Interviewer: What is the target, and where is the site?

Designer: It is a bacterial PE-PGRS family protein, possibly just one domain. The site consists mainly of two helical stretches and the short loop between them.

Interviewer: The target sequence is: MITVNVKPGSKKGPLVQTHDDGTLTIYVPERAVDGKANEAVTKLLAAHLGVPKSRLELVSGATARVKRFRVTP

The starting nanobody is: EVQLVESGGGLVQPGGSLTLSCAASGFTFILSGMAWYRQAPGKKRELVAGIGTGGETNYMDSVKGRFTISRDNAKNSVYLQMNSLRAEDTAVYYCAAYDDFHDDDVAYWGQGTLVTVSS

How should we read the comparisons?

Designer: All structures and effects on binding are computational judgments of a predicted interface, not measurements. Each round modifies the reference, the best design so far. Numbering is sequential along each chain.

Interviewer: How do Y98A and D104N fare, in the binder's CDR3?

Designer: Y98 lies against target G50, V51 and P52, and D104 makes a backbone hydrogen bond to target K53. Predicted binding is greatly reduced, with no reliable placement. Alanine probably leaves a gap, though either replacement could be responsible.

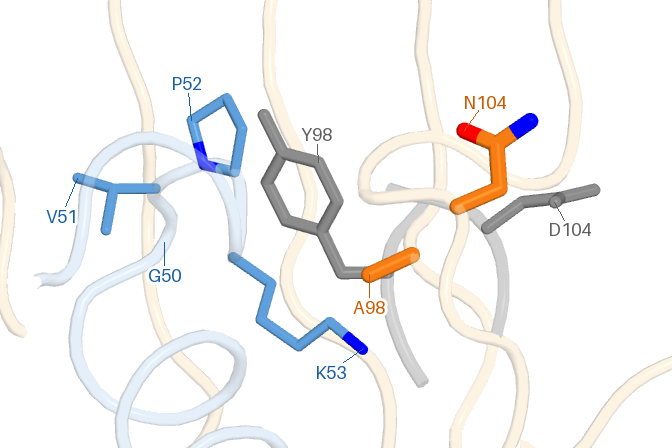
Y98A and D104N beside target G50 to K53, with old side chains gray, new ones orange and target residues blue. These views use one predicted model apiece and draw its polar contacts as dashes; the discussion ignores those that don't recur across predictions.

Interviewer: What about G52S and T53A, in CDR2?

Designer: G52 grazes target A47 to G50, while T53 bonds backbone to backbone with target A47 and H48. This is a far poorer predicted binder, with an uncertain pose. Such a close approach may leave no room for serine.

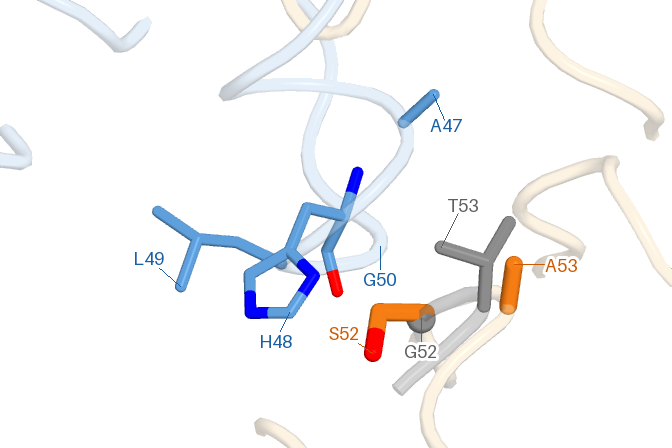
G52S and T53A near target A47 to G50.

Interviewer: And G52F with D105W?

Designer: Besides that glycine, this changes CDR3's D105, which rests on target P52 and S54 and hydrogen-bonds to the serine's side chain and backbone. Predicted binding is sharply reduced, and no dependable complex forms. Either aromatic ring could crowd the interface.

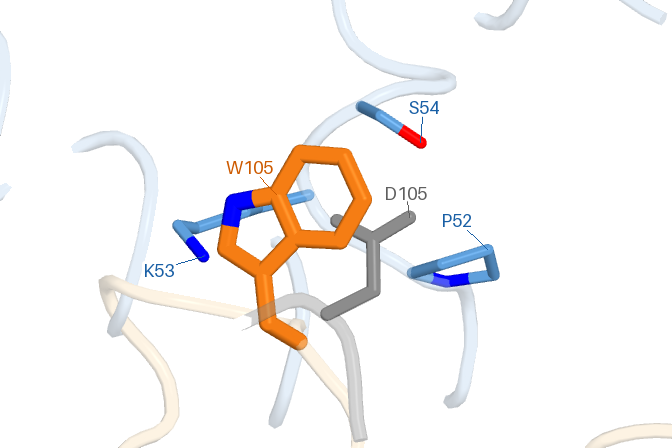
D105W with target P52, K53 and S54.

Interviewer: What happens with E56I and Y98I?

Designer: CDR2's E56 only brushes target L49, and Y98 covers the target loop. Predicted binding is greatly improved, making this the reference. I56 packs against target H48 and L49, and I98 against A46, V51 and P52. Binder N58 also gains contact with target V51, and F101 a backbone hydrogen bond to target K43. Isoleucine plausibly suits these largely nonpolar patches, but the two contributions cannot be separated.

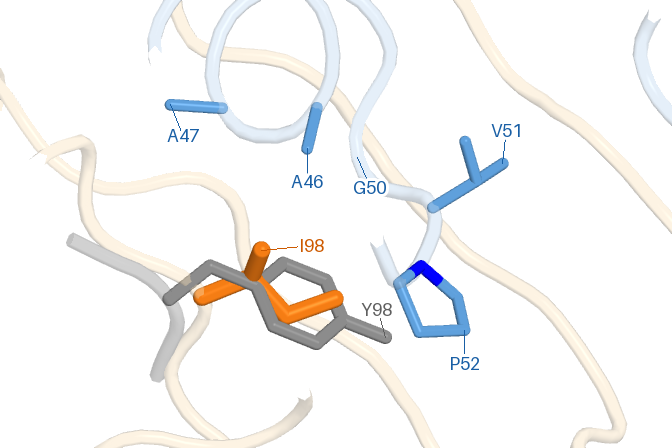
Y98I among target A46, A47, G50, V51 and P52.

Interviewer: How about T53I and D105N?

Designer: T53 now touches target A47 and bonds to its backbone, while D105 holds target S54. The variant is a much poorer predicted binder and cannot be placed with confidence. Extra bulk at 53, lost charge at 105, or both may matter.

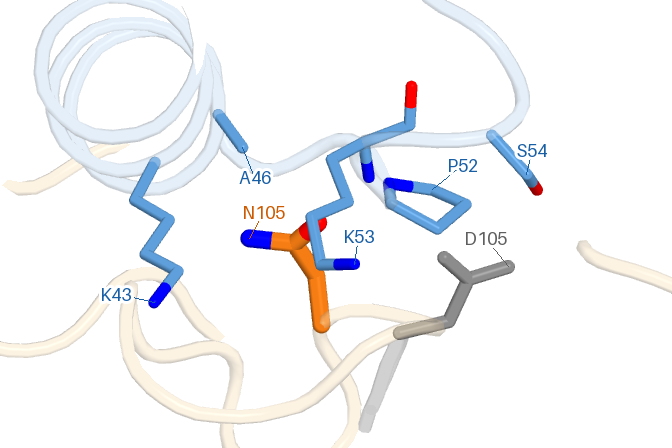
D105N near target P52, K53 and S54.

Interviewer: What do G33F and G52N do?

Designer: CDR1's G33 lightly touches target A47 and G50, both also skimmed by binder G52. Predicted binding is heavily reduced, leaving the pose unresolved. Side chains here may hold the nanobody away from the end of the helix.

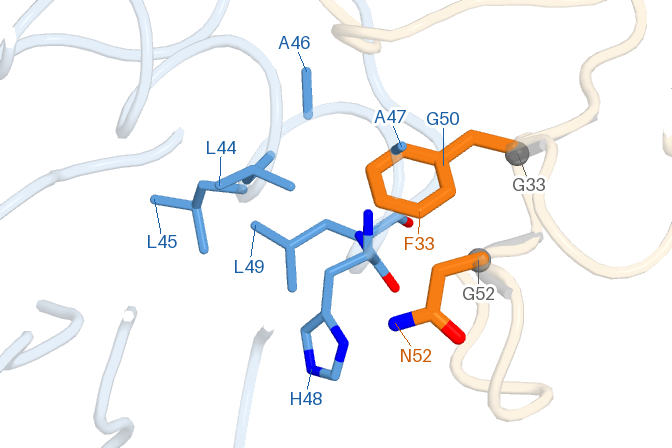
G33F and G52N beside target L44 to G50.

Interviewer: And G50I with F101Y?

Designer: The binder's G50, in CDR2, just reaches the target's G50, and CDR3's F101 has its backbone bond to target K43. The pair gives a far poorer predicted binder, without trustworthy contacts. Tyrosine could keep a backbone bond, so I suspect the isoleucine's bulk, though it is not isolated.

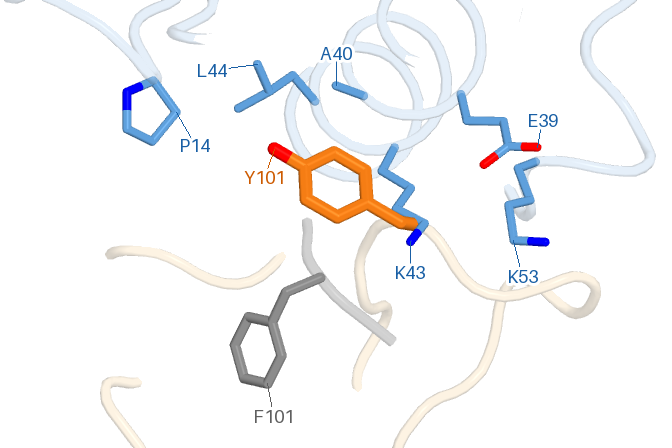
F101Y with target P14, E39, A40, K43, L44 and K53.

Interviewer: What follows from I30S and D100W?

Designer: I30, in CDR1, has no consistent target contact, while CDR3's D100 leans on target L44. This is a better predicted binder and becomes the reference. W100 keeps L44 and adds target P14, whereas S30 still has no steady partner. A hydrophobic side chain probably suits that patch better than a carboxylate, although S30 may contribute indirectly.

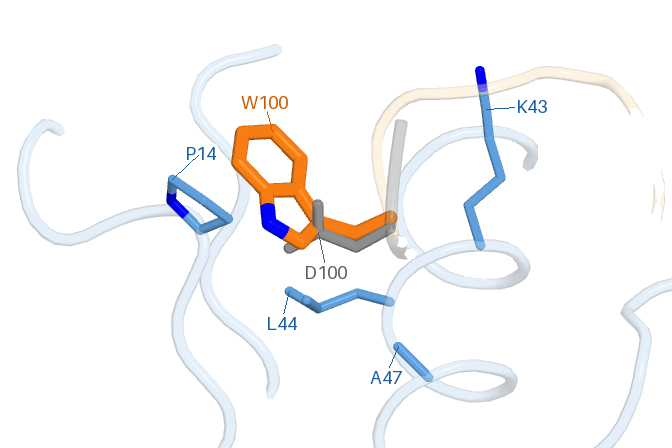
D100W near target P14, K43, L44 and A47.

Interviewer: What about G52R alone?

Designer: The glycine still skims target A47 to G50. Predicted binding is greatly reduced, with no credible pose. One replacement here is therefore enough, probably because the space is tight or the loop needs glycine's backbone flexibility.

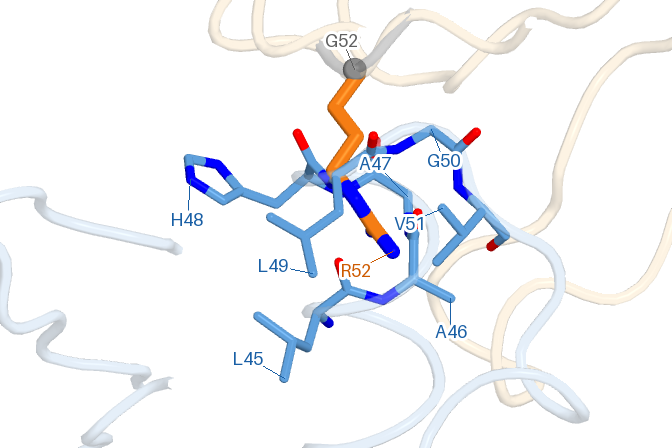
G52R beside target L45 to V51.

Interviewer: How do I51Q and D103E compare with the reference?

Designer: CDR2's I51 brushes target L49 and G50. CDR3's D103 forms a salt bridge with target K43 and a backbone hydrogen bond to K53. Predicted binding is reduced. Q51 keeps the light contacts, and E103 keeps both interactions and adds a salt bridge to K53, but approaches the negatively charged target E39. Binder W100 gains contact with K43, while N58 loses its bond to target G50. Repulsion and that lost bond may outweigh the gains.

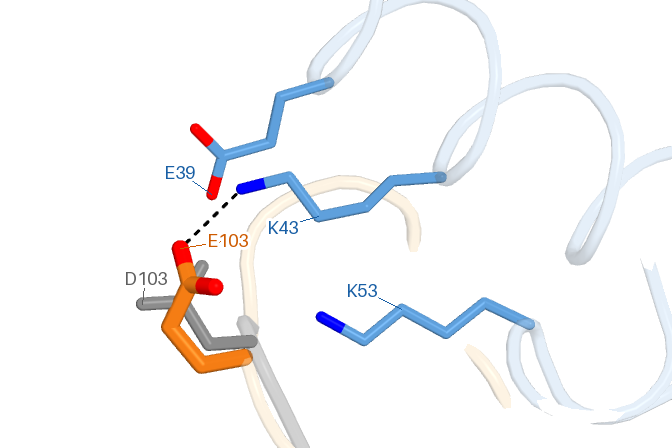
D103E with target E39, K43 and K53.

Interviewer: And L31R with G50A?

Designer: CDR1's L31 grazes target A47, and binder G50 grazes target G50. The result is a much poorer predicted binder whose placement is uncertain. Even a methyl group may crowd position 50, though the arginine could also be responsible.

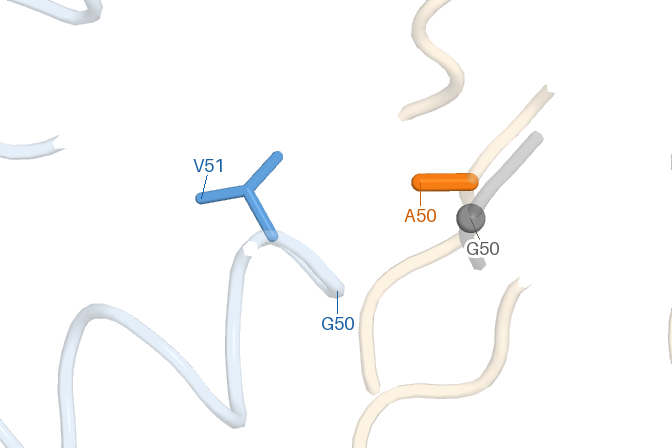
Binder G50A beside target G50 and V51.

Interviewer: What about G33S and G52L?

Designer: Both glycines make faint contact around target A47 and G50. Predicted binding is sharply reduced, and no clear arrangement emerges. Crowding again seems likely, though serine's own effect is unknown.

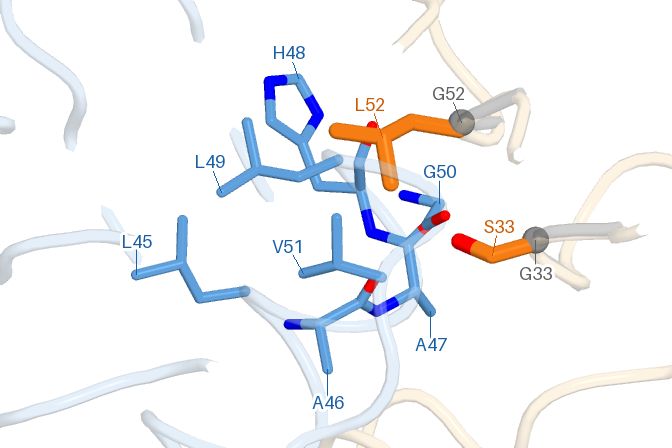
G33S and G52L near target L45 to V51.

Interviewer: What does W100I do?

Designer: W100 sits against target P14 and L44. Predicted binding is improved, and this becomes the reference. I100 touches the same two residues, so the contacts do not explain the gain. A compact hydrophobic side chain may simply fit more easily.

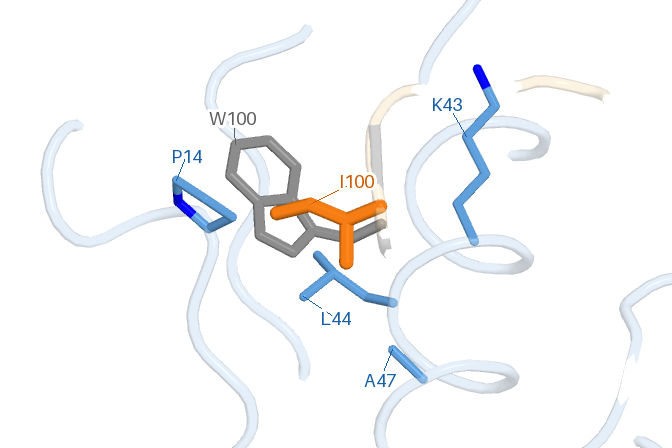
W100I with target P14, K43, L44 and A47.

Interviewer: And D105V?

Designer: D105 still lies on target P52 and hydrogen-bonds to S54. Valine makes a far poorer predicted binder, with no reliable pose. Its side chain cannot form hydrogen bonds, which is the likely reason.

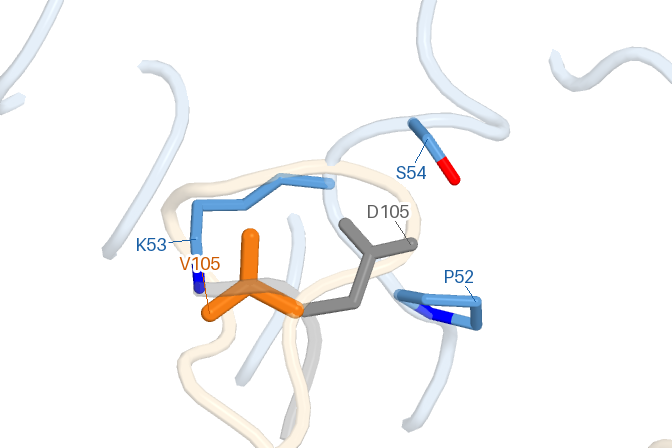
D105V beside target P52, K53 and S54.

Interviewer: How about I51T and G52N?

Designer: I51 just touches target G50, and G52 remains close to target A47 to G50. Predicted binding is greatly reduced, and the contacts are too uncertain to read. That fits a need for glycine at 52 but says little about threonine at 51.

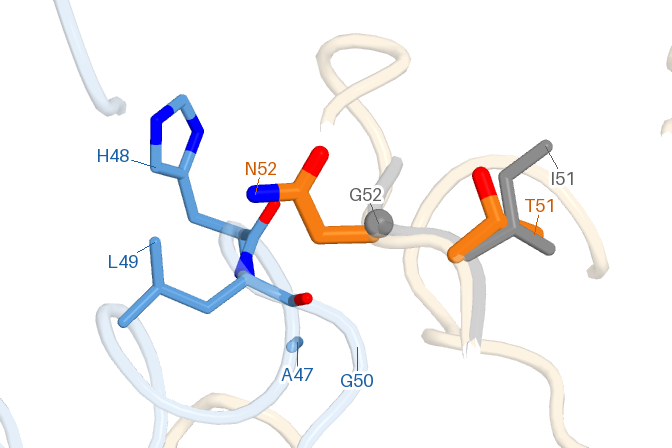
I51T and G52N near target A47 to G50.

Interviewer: What happens with D105N by itself?

Designer: It replaces the aspartate that meets target P52 and S54. Predicted binding is reduced, though less than with valine. N105 keeps the P52 contact and the S54 hydrogen bonds, and adds a bond to target K53's backbone, but no longer packs against S54. Negative charge may be useful near target K53 and R55. The larger loss when paired with T53I suggests that replacement also hurts, although the references differ.

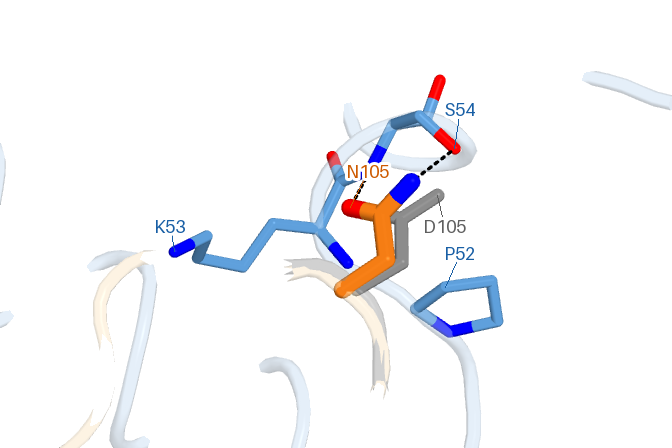
D105N with target P52, K53 and S54.

Interviewer: Which design ranks highest overall?

Designer: The reference from the W100I round, a far better predicted binder than the start. It carries I30S, E56I, Y98I and D100I, and its modelled interface is confident.

Its sequence is: EVQLVESGGGLVQPGGSLTLSCAASGFTFSLSGMAWYRQAPGKKRELVAGIGTGGITNYMDSVKGRFTISRDNAKNSVYLQMNSLRAEDTAVYYCAAIDIFHDDDVAYWGQGTLVTVSS

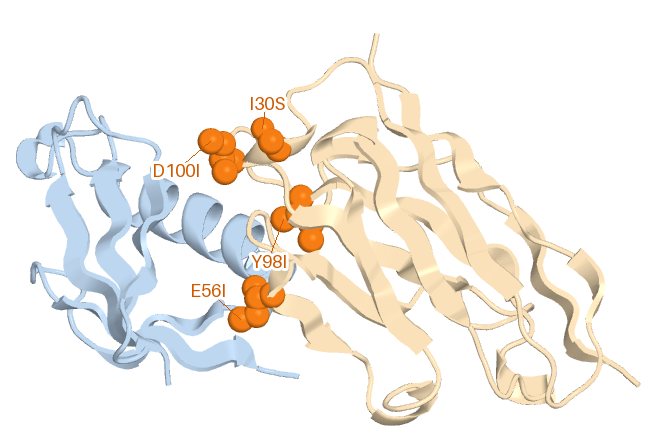
The final complex, with the target pale blue, the binder pale orange and side chains that differ from the start as orange spheres.

Interviewer: So what does this target want from a binder?

Designer: The predictions favor compact hydrophobic side chains at three binder positions: I56 on target H48, I98 on target A46 and the G50 to P52 loop, and I100 on target P14 and L44. Around them, binder T53 and N58 hydrogen-bond to the target backbone, and H102 and D104 make backbone bonds to target K53. Aspartate is favored at 105 for bonding to target S54, and probably at 103 for the salt bridge with target K43.

They argue against losing the carboxylate at 105 and, more tentatively, against a longer acid at 103 that nears target E39. Above all, they favor keeping binder G52, and probably G33 and G50, whose evidence comes only from paired replacements. A glycine that scarcely contacts the target may mark a place where no side chain fits.